User: The target is the bacterial protein-export chaperone SecB: MTDATQKKEEHAMFNIVGQFAKDISLECAVPPFAKESEGLNMQMDVGIGVRPLDKEEGAHEVVLKLRGEAKNKEEVSCYLAEVEYAGVFQVKNVTDEQLTPLLSIDGAALLFPFARQVLMNLISDAGYRAPMIAPVNFHAMYVQAQQSKEAKTA

The starting design is an 88-residue minibinder: GEVILNEEEFKEEYKKAVEIVQKILSKLGLKLKLPEPFGTFRLRLRWRYREDGKEYLLIIKIKVIRERSKKGIYYRFALIIEIKELKN

Co-folded model of the target and the binder:
Amino acid sequence: MTDATQKKEEHAMFNIVGQFAKDISLECAVPPFAKESEGLNMQMDVGIGVRPLDKEEGAHEVVLKLRGEAKNKEEVSCYLAEVEYAGVFQVKNVTDEQLTPLLSIDGAALLFPFARQVLMNLISDAGYRAPMIAPVNFHAMYVQAQQSKEAKTA
Amino acid sequence: GEVILNEEEFKEEYKKAVEIVQKILSKLGLKLKLPEPFGTFRLRLRWRYREDGKEYLLIIKIKVIRERSKKGIYYRFALIIEIKELKN
């Protein structure tokens, strides 16, 4: 309960202030109209990058890196699509320990639907059937990455 | 190469680059839509196709870097288009 004589309260702040695609890549080894491009199965890899932009304003960049590789039934790589999708977040009144998971989990999760759509549009605009892209558990990814770092230091 | 442009020059050069790229893609039956011009951005397309019994690789790269200098914002811009015949 806030003190009646003190109205100032500092809340953790986490706002997205901009987003945009930074990198779009498509490699087509087998064109979409070829019979070899029927029955494609796409596997997707997800990466997360975080960097500060402005210490005074609390601005940080989160980049989602989506990499989709589609193979046919003969395991031939037919296309490789990559998207780097960035968001700029303003973060204030959080501890240093809270900052990275906030950006890497909440920030990444907020960007993912947009990054996914850019990737899907890239693939469908090229003439391939739009892939099915499952949700990503960014909390689990973060925990797994932390466990890997702790194992190396132990 | 890479050229250095102010914001208005960049918008014009990017528009020209998109038109060139879209004409090439259209001739190959591609309907890929290129993004609107904005800050730092890279596009990399590698497209294999067959013509007259031979196989080719089309390579298109667009590189945009938005930077701040002592006199304001400028853009480093490059468009690269290459076609290579592939050997078996």
């Amino acid at each position: 309960m806030t003190d009646a004589t003190q109205k100032k309260e500092e809340h953790a702040m986490f706002n997205i202030v901009g987003q945009f695609a930074k990198d779009i890549s498509l490699e087509c080894a087998v064109p979409p109209f070829a019979k070899e491009s029927e029955g494609l199965n796409m596997q997707m890899d997800v990466g997360i990058g975080v960097r500060p932009l402005d210490k005074e304003e609390g601005a940080h960049e989160v980049v989602l890196k989506l990499r989709g590789e589609a193979k046919n039934k003969e395991e031939v790589s037919c296309y490789l699509a990559e998207v780097e999708y960035a968001g700029v977040f303003q973060v204030k009144n959080v501890t240093d320990e809270q900052l990275t998971p906030l950006l890497s989990i909440d920030g990444a999760a907020l960007l993912f639907p947009f990054a996914r759509q850019v990737l899907m549009n890239l693939i469908s605009d090229a003439g391939y059937r739009a892939p099915m892209i499952a949700p990503v558990n960014f909390h689990a990814m973060y925990v797994q990455a932390q466990q890997s770092k702790e194992a190396k230091t132990a | 190469g890479e050229v250095i442009l102010n914001e208005e020059e960049f918008k014009e050069e990017y528009k020209k680059a998109v038109e060139i790229v879209q004409k090439i893609l259209s001739k190959l039956g591609l309907k890929l839509k290129l993004p609107e011009p904005f800050g730092t951005f890279r596009l990399r397309l590698r497209w294999r196709y067959r013509e007259d019994g031979k196989e080719y690789l089309l390579i298109i790269k667009i590189k945009v870097i938005r930077e701040r200098s002592k006199k304001g914002i400028y853009y480093r811009f490059a468009l690269i288009i290459e076609i290579k015949e592939l050997k078996n």

Where do they meet?

Advisor: The binder's second strand pairs with the target's F20–C28 strand, while a binder loop rests against target helix residues L122, D125 and A126. All structures and outcomes here are predictions, with no measurements behind them.

User: Round 1 tries L30→Y, L43→E and L45→V. These leucines touch target A126, I24 and L26, respectively. How does the variant rank against the incumbent, our best design so far?

Advisor: Far below it, in the predictions. No reliable pose emerges. A charge beside hydrophobic I24 may be costly, but the three mutations can't be separated.

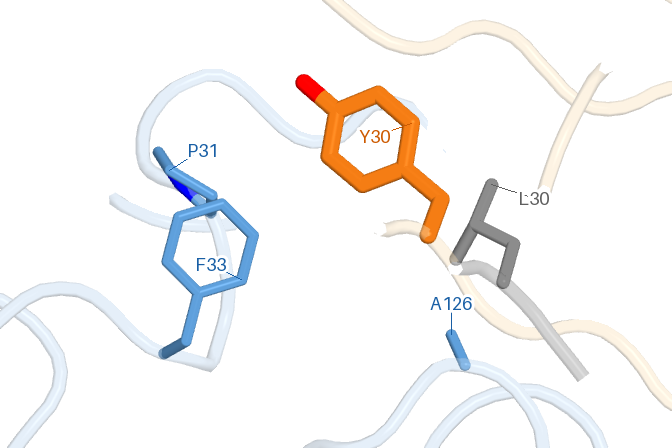
L30→Y near target P31, F33 and A126, with old side chains gray, new ones orange and target residues blue. Throughout, dashed lines are the polar contacts of just the one model drawn; the text counts only contacts that most of the models share.

User: Do R42→H and R48→K give the target a stronger partner? R42 forms a salt bridge with target D23, and R48 touches target C28 and A29.

Advisor: No, a weaker one is predicted. Backbone pairing survives, but H42 loses the D23 contacts and K48 stops packing against C28. The missing charge pair is a plausible cause.

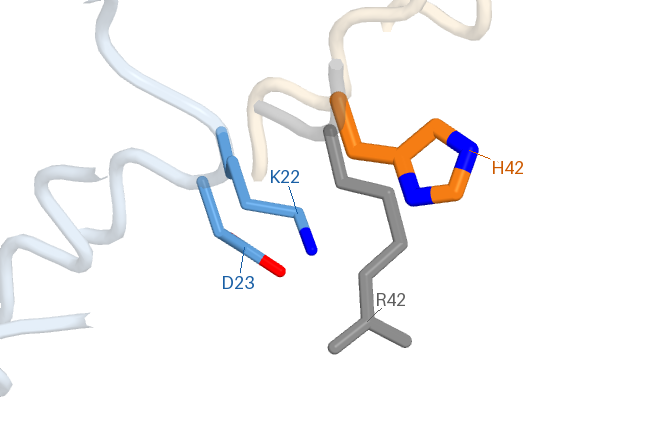
R42→H beside target K22 and D23.

User: L30 touches target A126, and F41 lies against target K22 and I24. Should I expect L30→T with F41→Y to boost binding?

Advisor: No, expect about the same. T30 hydrogen-bonds to A126's backbone, while Y41 keeps only I24. Binder R46 loses its salt bridge to target E27, and R48 its C28 packing. Gains and losses may cancel.

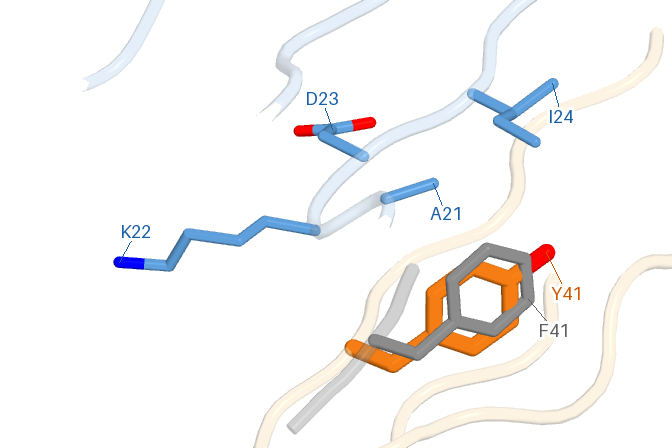
F41→Y beside target A21–I24.

User: Would L30→M and L32→Q make the binder better? Both leucines meet the target helix, L32 at L122 and D125.

Advisor: Probably not; it looks worse. M30 only grazes target F33, and Q32 hydrogen-bonds to L122's backbone and touches A126. Binder K33 gains a backbone bond to D125, but several strand contacts disappear. Polar bonds seem a poor substitute for leucine packing here.

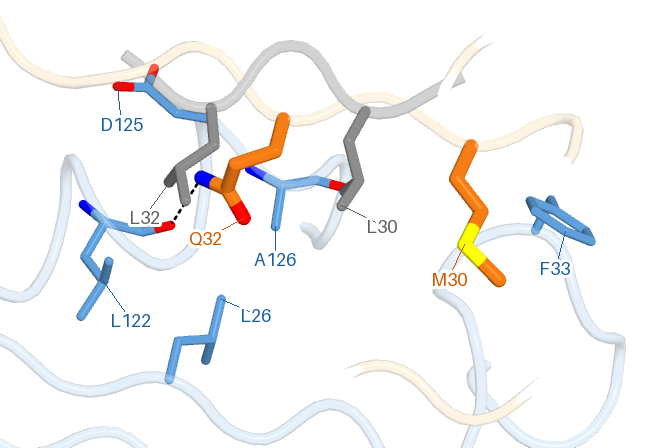
L32→Q and L30→M near target F33, L122, D125 and A126.

User: Is binding better after L30→E and R42→W, replacing the contacts with target A126 and D23?

Advisor: It's predicted to be far worse, with no dependable pose. W42 cannot form a salt bridge, and E30 may put a negative charge near target D125; either could hurt.

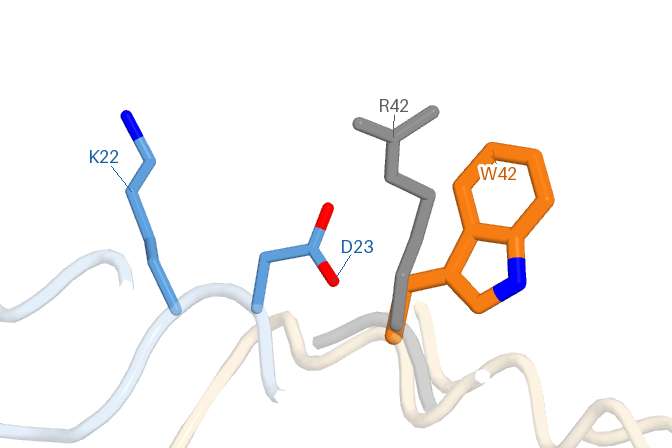
R42→W with target K22 and D23.

User: Next come L32→R and L43→V, where the leucines meet the target's helix and I24, respectively. Where does that rank?

Advisor: Far below the incumbent, by prediction. The complex has no clear arrangement. Charge near L122 and a shorter side chain at I24 could both disrupt hydrophobic packing.

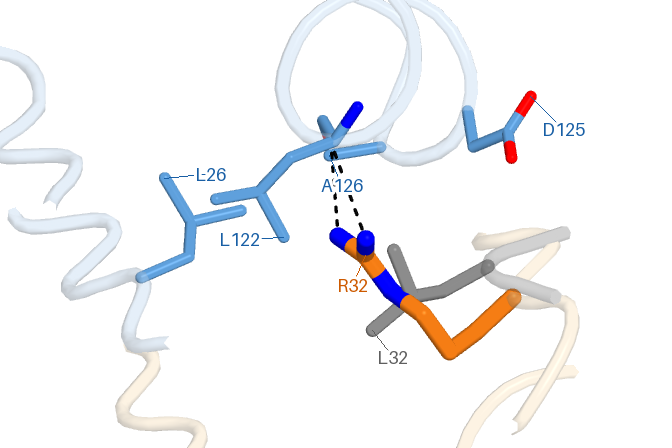
L32→R with target L26, L122, D125 and A126.

User: Do K33→M, F38→S and R48→W make a stronger partner? K33 grazes target D125, F38 touches target F20, and R48 pairs with target C28.

Advisor: No, the modelled partner is weaker. M33 makes no lasting contact and S38 hardly reaches F20. W48 meets target C28, P31 and F33, and binder R50 also reaches F33, but the backbone pairing with C28 goes. The new packing apparently doesn't repay the losses.

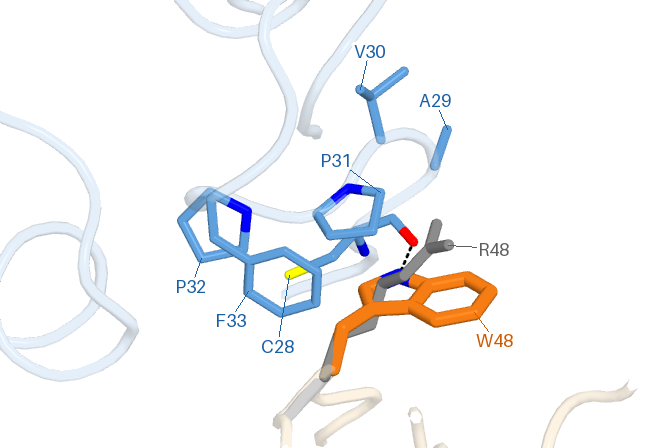
R48→W near target C28–F33, with the old binder overlaid on the new pose.

User: T40 brushes target A21 and K22, while W47 touches target C28, P32 and A126. Should I expect a boost from T40→D and W47→F?

Advisor: Yes, a boost is likely, and this becomes the incumbent. D40 remains peripheral, F47 settles against target L26 and C28, and R48 loses its C28 packing. The smaller ring may fit better, or D40 may favor the nearby lysine; neither is tested alone.

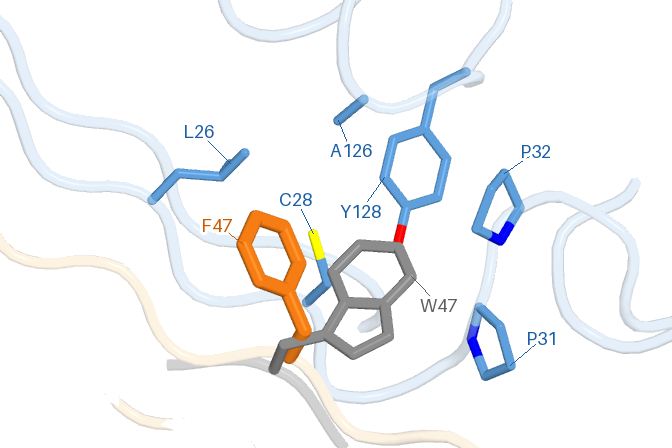
W47→F among target L26, C28, P32 and A126.

User: Would L30→V and L32→I improve on that? The leucines still face the target helix.

Advisor: Probably, yes, so both carry forward. V30 touches A126, and I32 touches L122 and D125, just as before. The contacts don't explain the gain, though beta-branched side chains might steady the loop.

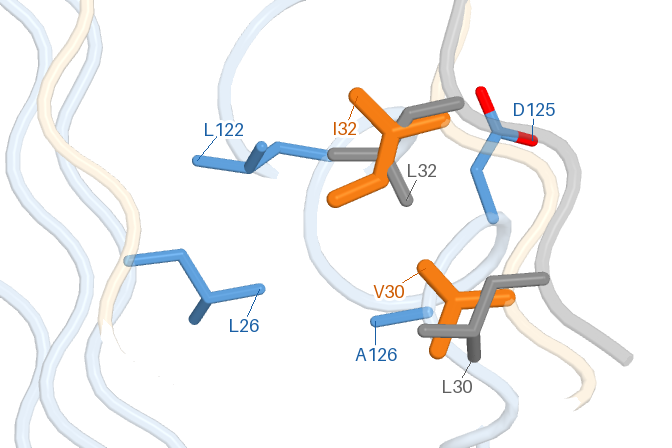
L32→I and L30→V near target L122, D125 and A126.

User: V30 touches target A126, while F41 and L43 share target I24. Is binding better after V30→G, F41→A and L43→M?

Advisor: No, it's computed to be far worse. All three only skim the target, binder I32 loses the helix, and R44 loses a hydrogen bond to target S25. Removing so much hydrophobic bulk probably loosens both patches.

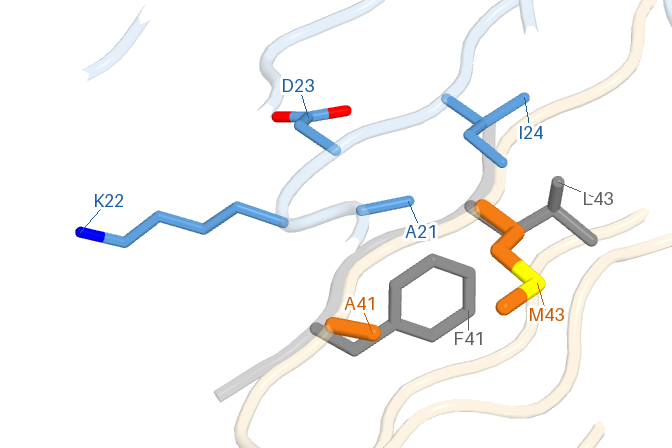
F41→A and L43→M beside target A21–I24.

User: How do I32→F and R48→A rank? I32 meets target L122 and D125, and R48's side chain meets target A29.

Advisor: Below the incumbent, in the model. F32 adds target I24, but A48 keeps only its backbone bond, and binder R44 loses a salt bridge that the incumbent makes to target E82. Those losses may outweigh the ring's extra reach.

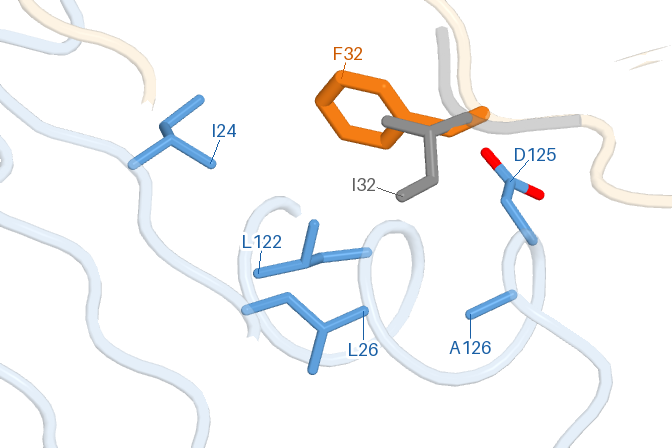
I32→F among target I24, L26, L122 and D125.

User: Binder Q22 in the first helix, L34 in the loop and I80 in the fourth strand make no lasting target contact. Do Q22→K, L34→I and I80→F give a stronger partner?

Advisor: Yes, a stronger one is predicted, making this the incumbent. The new residues also stay off the target, so contacts offer no explanation. They might stabilize the binder's own fold.

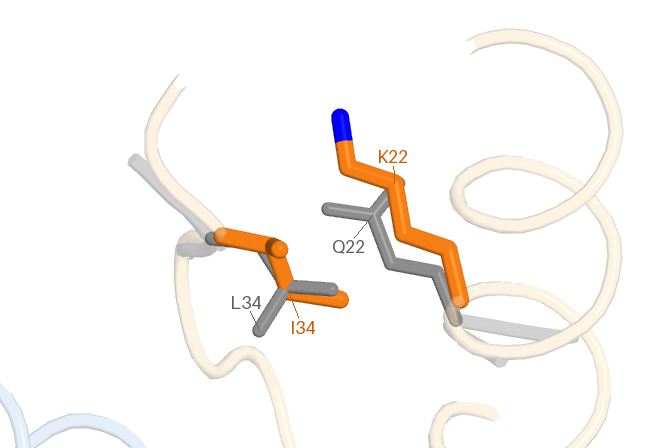
Q22→K and L34→I, with no target residue close enough to draw.

User: Should I expect a boost from F41→L, L43→S and R44→P? F41 and L43 cover target I24; R44 pairs with target I24 and L26 and forms salt bridges with D23 and E82.

Advisor: No, expect a steep decline, without a credible pose. Proline lacks the backbone NH needed for strand pairing, and the other mutations probably thin the packing around I24.

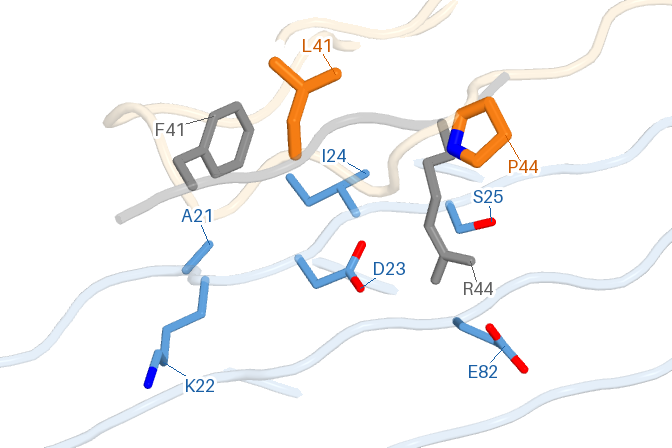
R44→P and F41→L near target A21–S25 and E82, overlaid on the earlier design's pose.

User: Would K31→H, P35→L and R42→D help? K31 bonds to target D125 through its backbone, P35 touches target I24, and R42 bridges to target D23.

Advisor: Probably not; it looks far worse. H31 and L35 keep their contacts, but D42, though still backbone-paired, puts a negative charge beside D23. R44 also loses E82. Repulsion is the likeliest explanation.

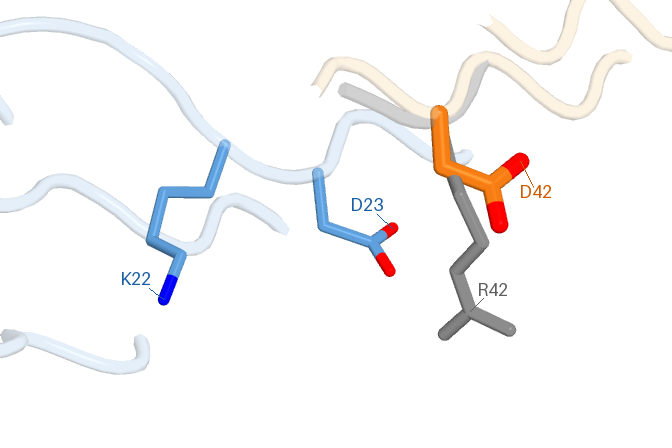
R42→D beside target K22 and D23.

User: V30 touches target A126, and R42's backbone pairs with target K22 and I24. Is binding better after V30→A and R42→P?

Advisor: No, the prediction is far worse, and no convincing pose forms. Proline would break both backbone pairing and the salt bridge, while alanine offers the helix less surface.

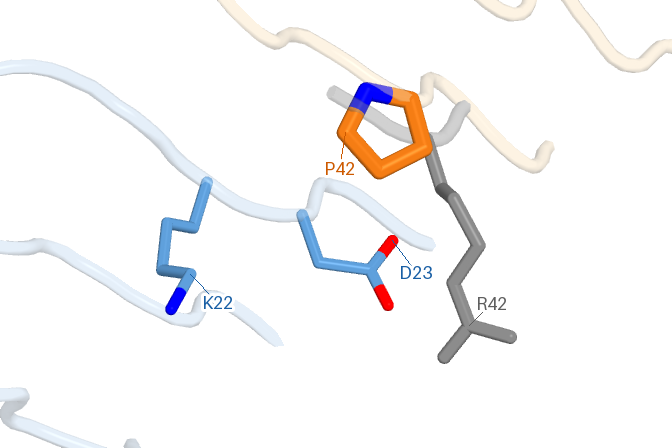
R42→P with target K22 and D23.

User: R46 pairs with target L26 and C28 and bridges to E27; R48 meets target C28 and A29. Where do R46→H and R48→W rank?

Advisor: Below the incumbent, as modelled. Both trade backbone pairing with C28 for side-chain bonds to its backbone, and W48 reaches target P31–F33. R44 takes over the E27 salt bridge, but binder residues 30–32 lose helix contacts, suggesting an unfavorable shift in pose.

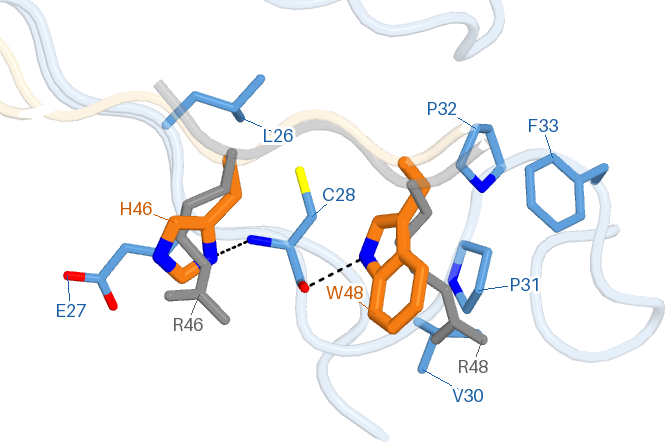
R48→W and R46→H near target L26–C28 and P31–F33, with the old binder overlaid on the new pose.

User: Which design comes out best overall?

Advisor: The round 12 design, combining T40→D, W47→F, L30→V, L32→I, Q22→K, L34→I and I80→F. It has a confidently modelled interface and is predicted to bind far better than the start: GEVILNEEEFKEEYKKAVEIVKKILSKLGVKIKIPEPFGDFRLRLRFRYREDGKEYLLIIKIKVIRERSKKGIYYRFALFIEIKELKN

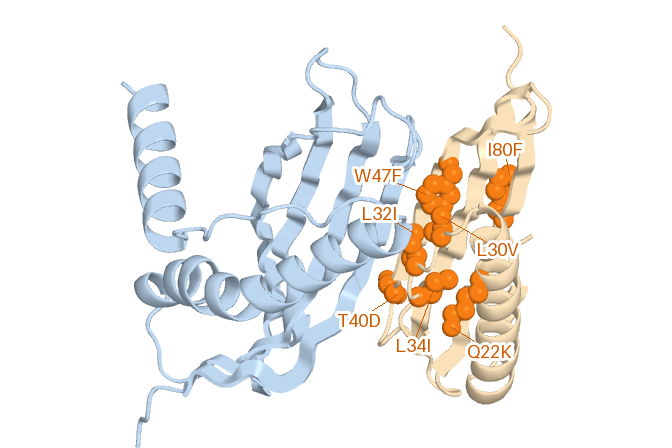
The final complex, with the target pale blue, the binder pale orange and side chains that differ from the start as orange spheres.

User: So what does this target want?

Advisor: The predictions favor unbroken backbone pairing from binder positions 42, 44, 46 and 48 to target K22–C28. Arginines suit these positions, the first three meeting acidic D23, E82 and E27. Between them, binder F41, L43, L45 and F47 supply hydrophobic cover for target I24, L26 and C28, while F38 covers F20. Against the target helix, medium-sized branched hydrophobic residues are favored at binder positions 30 and 32.

The predictions argue against proline in the pairing strand, negative charge at 42, tryptophan at 48, polar residues at 32 or 43, and stripping bulk from 30 or 41. Every round combines mutations, so these individual preferences remain inferences.